# Designing a minibinder for phosphoribosyl-ATP pyrophosphohydrolase

The target is Streptomyces phosphoribosyl-ATP pyrophosphohydrolase, an enzyme of histidine biosynthesis. The site is mostly helical and includes a short loop.

Target sequence, possibly one domain of the protein: MTYDPMARLAEFHAAFGIENERDSDDKENLVLLRRRLVAEEADEVCVELARLARRVERRQLGRSARIALAKELADLLYVTYGTAEVLNIPLPQVFEEVHRSNLSKLGLDGRPIRRFDGKVLKGPNYVEADVERVLFSAAPGQEAA

Starting binder, 71 residues: SSEFVEYLIRPLEKLVRRHVRYGDDDDDDDLLEDVFIIPAYYIDRYRDELSPDDVAIIIAIVRAIYRALRR

In silico complex, binder last:
Amino acid sequence: MTYDPMARLAEFHAAFGIENERDSDDKENLVLLRRRLVAEEADEVCVELARLARRVERRQLGRSARIALAKELADLLYVTYGTAEVLNIPLPQVFEEVHRSNLSKLGLDGRPIRRFDGKVLKGPNYVEADVERVLFSAAPGQEAA
Amino acid sequence: SSEFVEYLIRPLEKLVRRHVRYGDDDDDDDLLEDVFIIPAYYIDRYRDELSPDDVAIIIAIVRAIYRALRR
């Protein structure tokens, strides 16, 4: 079974009559709604992480906290992919480019370079994510996908 | 404004409903602590956008929920 969140969000949007940017009479409101939905789910994830952190501190990592966090993480992904679908962003391809860039932080020996506090630093072969290429890789006026 | 109070009410309502439905997965101390954690997050996160009246309303709601859950 292939994991295809863009297809799942397209299915959801079609079923519930959620407009795509291409067809919307009010594109500004469409975008502002997406901002609100993402912010709401991000806040809920942060709340569940605060709850989980408290339980970890007390060594009482119960099922309820894990279930709630898993649900909110999925909801954040759902609205994130939904935003990409509504705005015609090829998010899986952008994600792969971000992943490629992040892995390029590895040092010449293929190992991470770390700051004293554990933060991964950029190695000498680091390449910035080229999102422009991913979005506009076809000749002007053509979509890459 | 009332938007931020609505933000608070929804997550607290969801927490209480979930606890009532599933009961004893978390103990009463966890629930009472969560009633504090959730509004603390929102007050801190949105402190520059909350009026004193908004904060007072949030605190009143938290106190009412806390008292109800202790009974």

The site runs from an acidic stretch, Glu40 to Glu44, past Val47 to Arg51, Arg54, Arg55 and Arg58, then through the Gln60 loop into the next helix. Nothing here comes from a binding experiment: every structure and outcome is predicted. Each round alters the current lead, the best design so far.

## The arginine cluster and the Asp43 patch

What happens when binder aspartate 30, which lies against target Arg55 and forms a salt bridge with Arg58, changes to glutamate?

The change is predicted to be harmless but brings no gain, so the starting design stays. Glu30 still touches Arg55 and moves its salt bridge there, apparently an even trade.

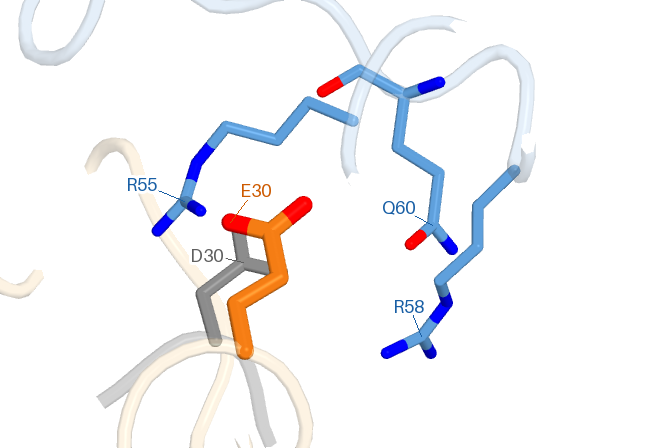
Aspartate 30 (old side chain, gray) to glutamate (new, orange), with target Arg55, Arg58 and Gln60 (blue). Dashes in these pictures mark polar contacts in a single prediction; a bond that most other predictions lack is treated as absent in the text.

Binder Leu15 grazes target Arg51, and Tyr42 rests on target Asp43 and Val47. What comes of changing leucine 15 to valine and tyrosine 42 to isoleucine?

The pair underperforms in silico and is dropped. It cannot be placed reliably on the target. Smaller side chains may cover less surface, but neither change is tested alone.

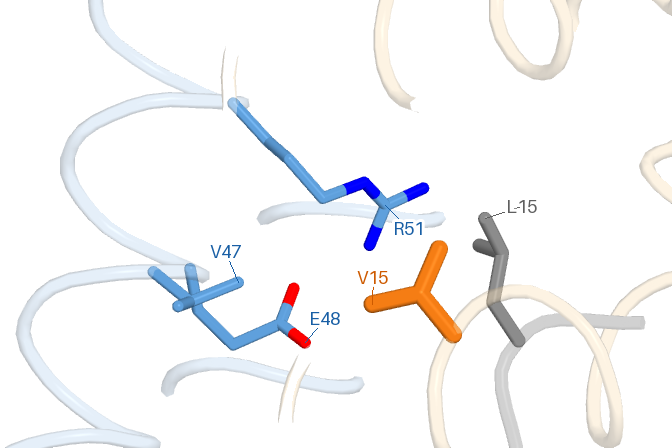
Leucine 15 to valine, with target Val47, Glu48 and Arg51.

Binder Tyr46 touches target Asp43 and hydrogen-bonds to it. How does tyrosine 46 to lysine fare?

Predicted affinity falls sharply, and tyrosine stays. No dependable binding arrangement emerges, suggesting that an opposite charge cannot replace the ring and its hydroxyl.

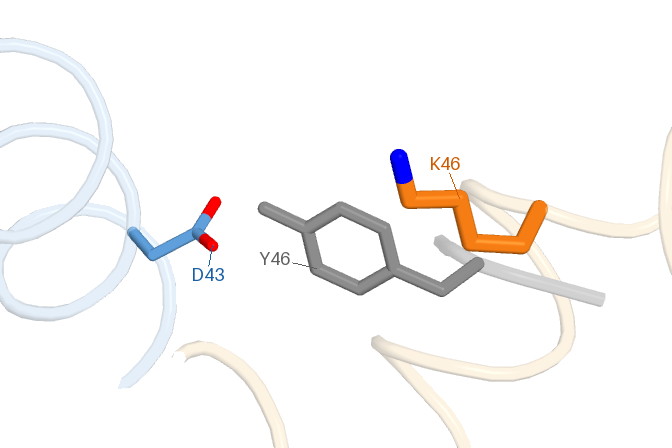
Tyrosine 46 to lysine, beside target Asp43.

What if binder aspartate 30, still next to target Arg55 and Arg58, changes to leucine?

This design is superior by the score and becomes the current lead. Leu30 lies against Arg55, Arg58 and Gln60, while binder Glu33 loses its packing against target Arg54. Arginine has a hydrocarbon stem beneath its charged tip, and covering such stems may be worth more here than an exposed salt bridge.

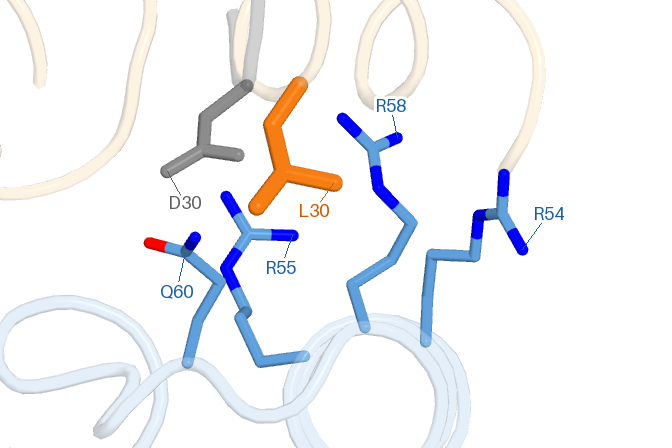
Aspartate 30 to leucine, with target Arg54, Arg55, Arg58 and Gln60.

Binder Tyr42 covers target Asp43 and Val47. What does tyrosine 42 to arginine do?

It is predicted to be very harmful and is discarded, with no reliable model of the complex. Together with the isoleucine variant, this hints that a broad aromatic ring suits the spot.

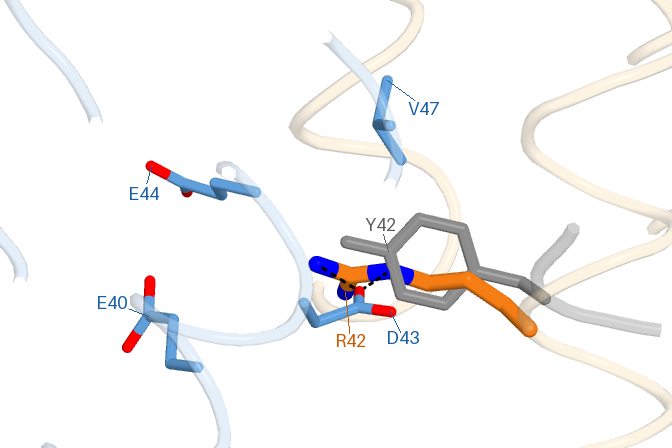
Tyrosine 42 to arginine, with target Glu40, Asp43, Glu44 and Val47.

## The binder's first helix and its neighbors

Binder Pro11 has no steady target contact at this stage. What follows from proline 11 to leucine?

The variant is inferior by the score, so proline remains. Its placement is uncertain, and contacts offer no explanation. Proline may give the first helix a useful bend.

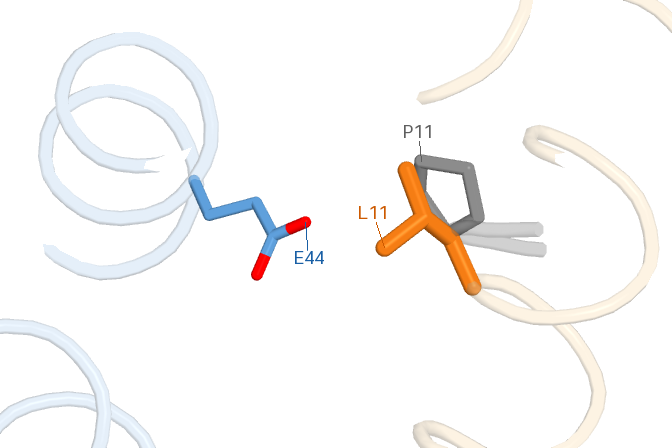
Proline 11 to leucine, near target Glu44.

How does the binder respond when tyrosine 46, the hydrogen-bond partner of target Asp43, changes to asparagine?

It underperforms badly in silico, and the current lead stands. Again the complex cannot be modelled reliably. Asparagine can form hydrogen bonds, but like lysine it lacks the ring that probably supplies packing and positions the donor.

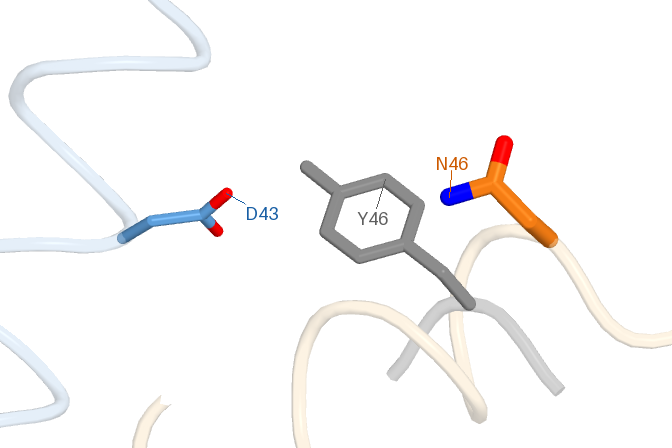
Tyrosine 46 to asparagine, beside target Asp43.

Binder Tyr7 touches target Glu40 and hydrogen-bonds to Asp43. Binder Arg18 pairs with target Glu48 and touches Ala68, close to the like charge of Arg51. What results from tyrosine 7 to lysine with arginine 18 to tyrosine?

Predicted affinity rises, and both changes are carried forward. Lys7 has no steady partner, while Tyr18 settles on target Ile67 and Ala68. The binder shifts: its Arg10 now pairs with target Glu44, its Asp27 replaces Asp26 as a partner for Arg55, and Asp26 takes over from Leu30 against Gln60. Binder Asp24 loses a hydrogen bond to target Ser64. Nonpolar packing and relief of repulsion are plausible reasons, though the two changes are not separated.

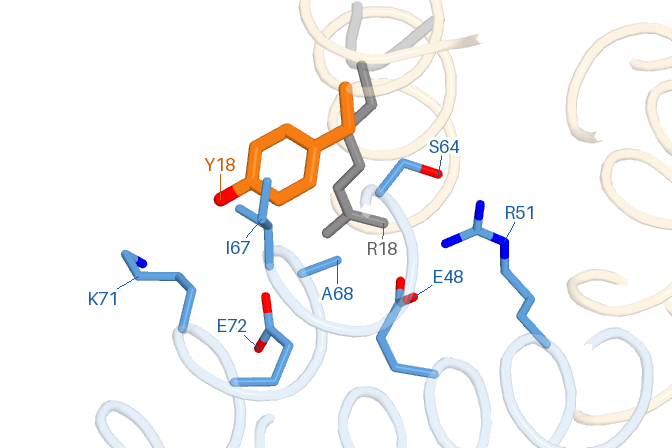
Arginine 18 to tyrosine, with target Glu48, Arg51, Ile67 and Ala68.

Binder Glu33 forms a salt bridge with target Arg54, and Asp34 does so with target Arg51 and Arg55. What is the effect of glutamate 33 to aspartate plus aspartate 34 to glutamine?

The pair is predicted to diminish binding greatly and is set aside. The new contacts are uncertain, but shortening one acid and neutralizing the other probably spoils the match with the arginines.

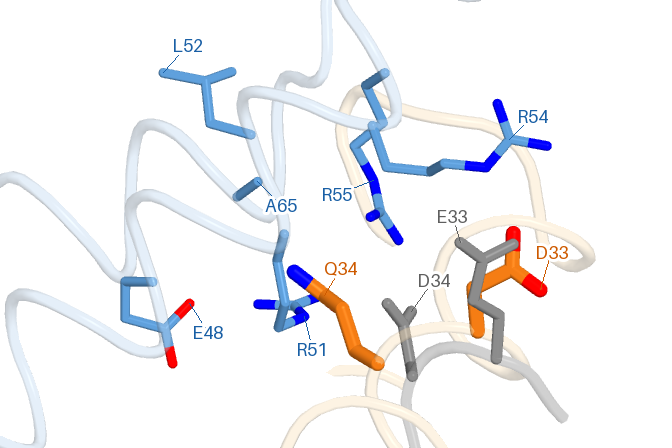
Glutamate 33 to aspartate and aspartate 34 to glutamine, overlaid on the earlier design's pose, with target Arg51, Arg54 and Arg55.

Binder Leu8 makes no consistent contact with the target. Where does leucine 8 to lysine lead?

The result is far inferior by the score and is not kept. Lys8 only brushes target Glu40. The binder moves, gaining contacts around target Arg55 and Ser64, while its Arg10 and Lys14 lose salt bridges to Glu44, and Lys14 also to Glu72. Leucine may support the fold that positions the first helix.

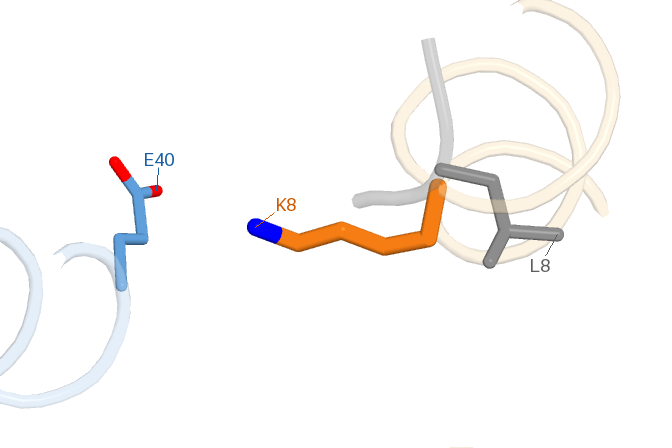
Leucine 8 to lysine, near target Glu40.

## Around the Gln60 loop

Binder Glu3 has no steady target partner, while Leu30 leans on target Arg55 and Arg58. What happens with glutamate 3 to arginine and leucine 30 to aspartate?

Predicted affinity falls steeply, so neither is adopted. Arg3 finds no partner, and Asp30 forms salt bridges with both arginines. The loss fits the earlier preference for leucine, although Arg3 may contribute.

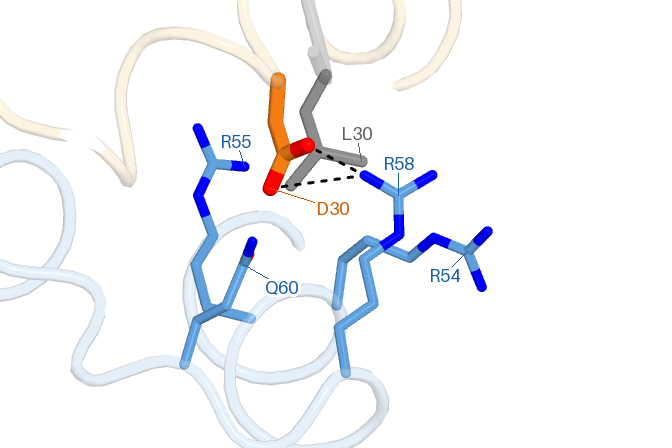
Leucine 30 to aspartate, with target Arg54, Arg55, Arg58 and Gln60.

Binder Leu12 lacks a regular target contact, and Asp26 touches target Gln60. How do leucine 12 to proline and aspartate 26 to glutamate fare together?

They are predicted to be very harmful and are rejected. No trustworthy placement is found. A second proline beside Pro11 could disrupt the helix, but the glutamate's share is unknown.

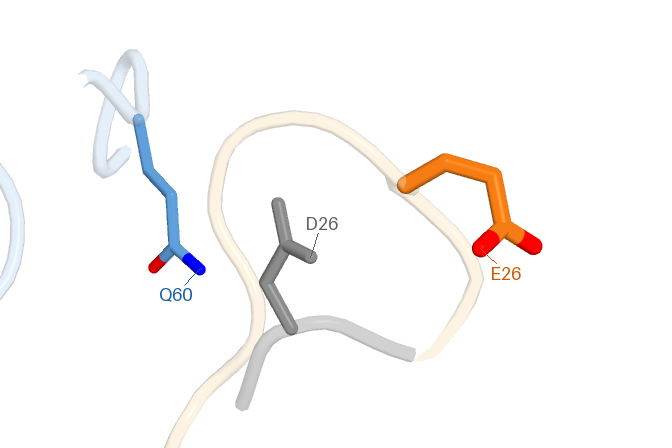
Aspartate 26 to glutamate, overlaid on the earlier design's pose, with target Gln60.

With binder Asp26 against target Gln60, and Leu30 against target Arg55 and Arg58, what comes of aspartate 26 to asparagine and leucine 30 to valine?

The variant underperforms by a wide margin in silico, leaving the current lead in place. Asn26 holds no steady contact, and Val30 reaches only Arg55. Valine's shorter reach, its weaker liking for helices or the lost negative charge could each matter.

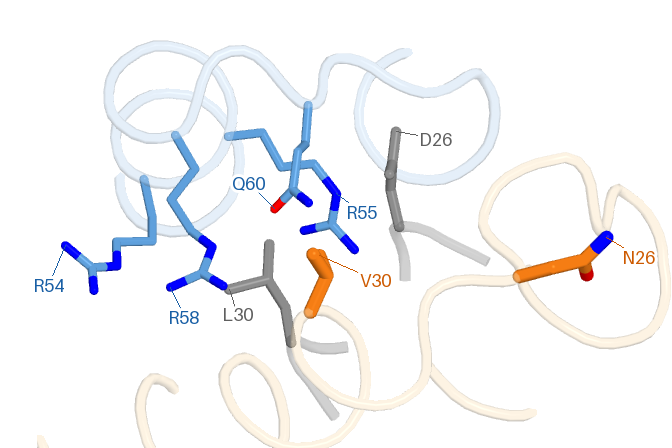
Aspartate 26 to asparagine and leucine 30 to valine, with target Arg55, Arg58 and Gln60.

## Across both target helices

Binder Tyr18 sits on target Ile67 and Ala68, and Ile37 on target Arg51. What do tyrosine 18 to arginine and isoleucine 37 to aspartate bring?

They are predicted to diminish binding strongly and are dropped. Arg18 pairs with target Glu48 and Glu72 but leaves Ile67 and again lies near Arg51. Asp37 pairs with target Arg54, while binder Asp27 loses its bonds to target Arg55 and Ser64. The added salt bridges seem not to repay the lost nonpolar packing and rearranged contacts.

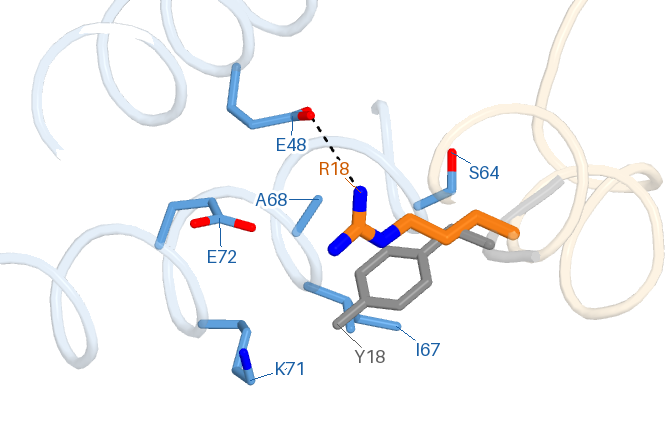
Tyrosine 18 to arginine, with target Glu48, Ile67, Ala68 and Glu72.

Binder Val20 has no steady target contact, and Arg45 pairs with target Asp43. What follows from valine 20 to arginine and arginine 45 to lysine?

The combination is predicted to boost binding and becomes the current lead. Lys45 keeps the salt bridge and Arg20 gains no steady partner, so the contacts do not explain the improvement.

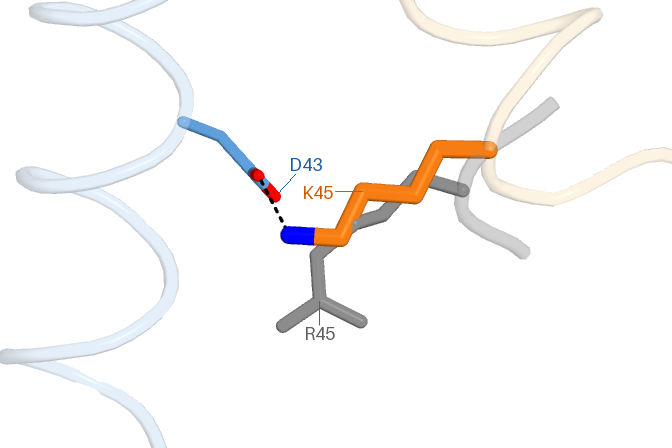
Arginine 45 to lysine, beside target Asp43.

Binder Pro11 now touches target Glu44. Binder Asp27 pairs with target Arg55, rests on Gly62 and hydrogen-bonds to Ser64 and the backbone of Arg63 and Ser64. What about proline 11 to leucine with aspartate 27 to threonine?

The design is far inferior by the score and is discarded. Leu11 still touches Glu44, but Thr27 merely grazes target Gln60. Despite new contacts elsewhere, binder Arg10 also loses its salt bridges to target Glu41 and Glu44. Losing the Asp27 network is a likely cause, though Leu11 is also unfavorable alone in an earlier round.

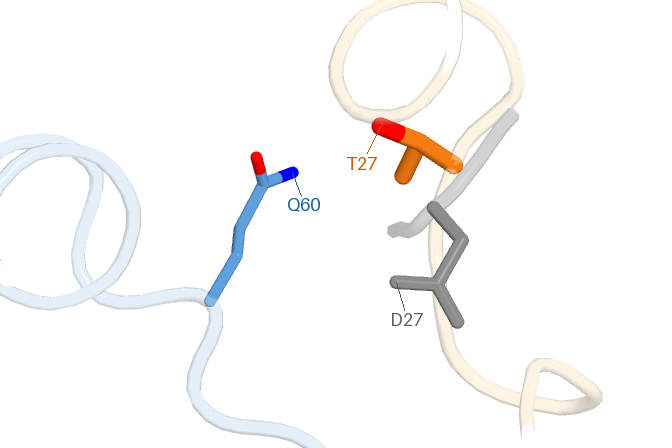
Aspartate 27 to threonine, with the old binder overlaid on the new pose, near target Gln60.

## The whole interface

The best design carries tyrosine 7 to lysine, arginine 18 to tyrosine, valine 20 to arginine, aspartate 30 to leucine and arginine 45 to lysine. It far outperforms the starting binder in silico, and its interface is modelled with confidence.

Its sequence: SSEFVEKLIRPLEKLVRYHRRYGDDDDDDLLLEDVFIIPAYYIDKYRDELSPDDVAIIIAIVRAIYRALRR

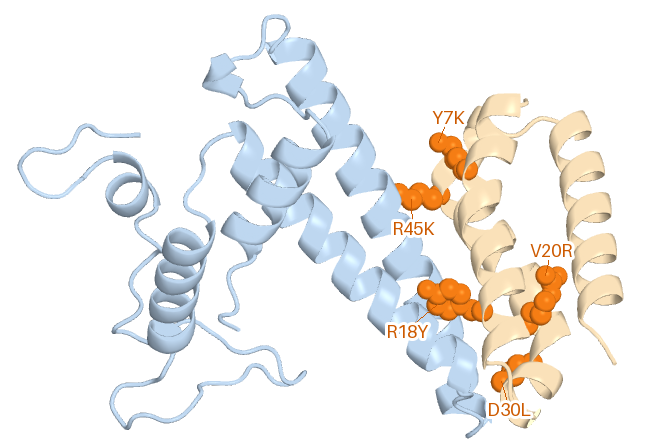
The final complex, with the target pale blue, the binder pale orange and side chains that differ from the start as orange spheres.

Around target Asp43 and Val47, the predictions favor tyrosines at binder positions 42 and 46, alongside a positive residue at 45 and the untested Ile38 and Tyr41. At the arginine cluster and loop, they favor a mixture: acids at binder positions 27, 33 and 34, with leucine at 30 and isoleucine at 37 against the arginine stems. On the binder's first helix, they favor tyrosine at 18 over target Ile67 and Ala68, with Arg10 and Lys14 facing the target's acids. Several of these preferences rest on paired changes.

The predictions argue against replacing Tyr42 or Tyr46, trading nonpolar packing for extra salt bridges, or shortening or neutralizing the acids that meet the arginines. They also favor keeping binder Leu8, Pro11 and probably Leu12, which may shape the helix while touching the target little or not at all.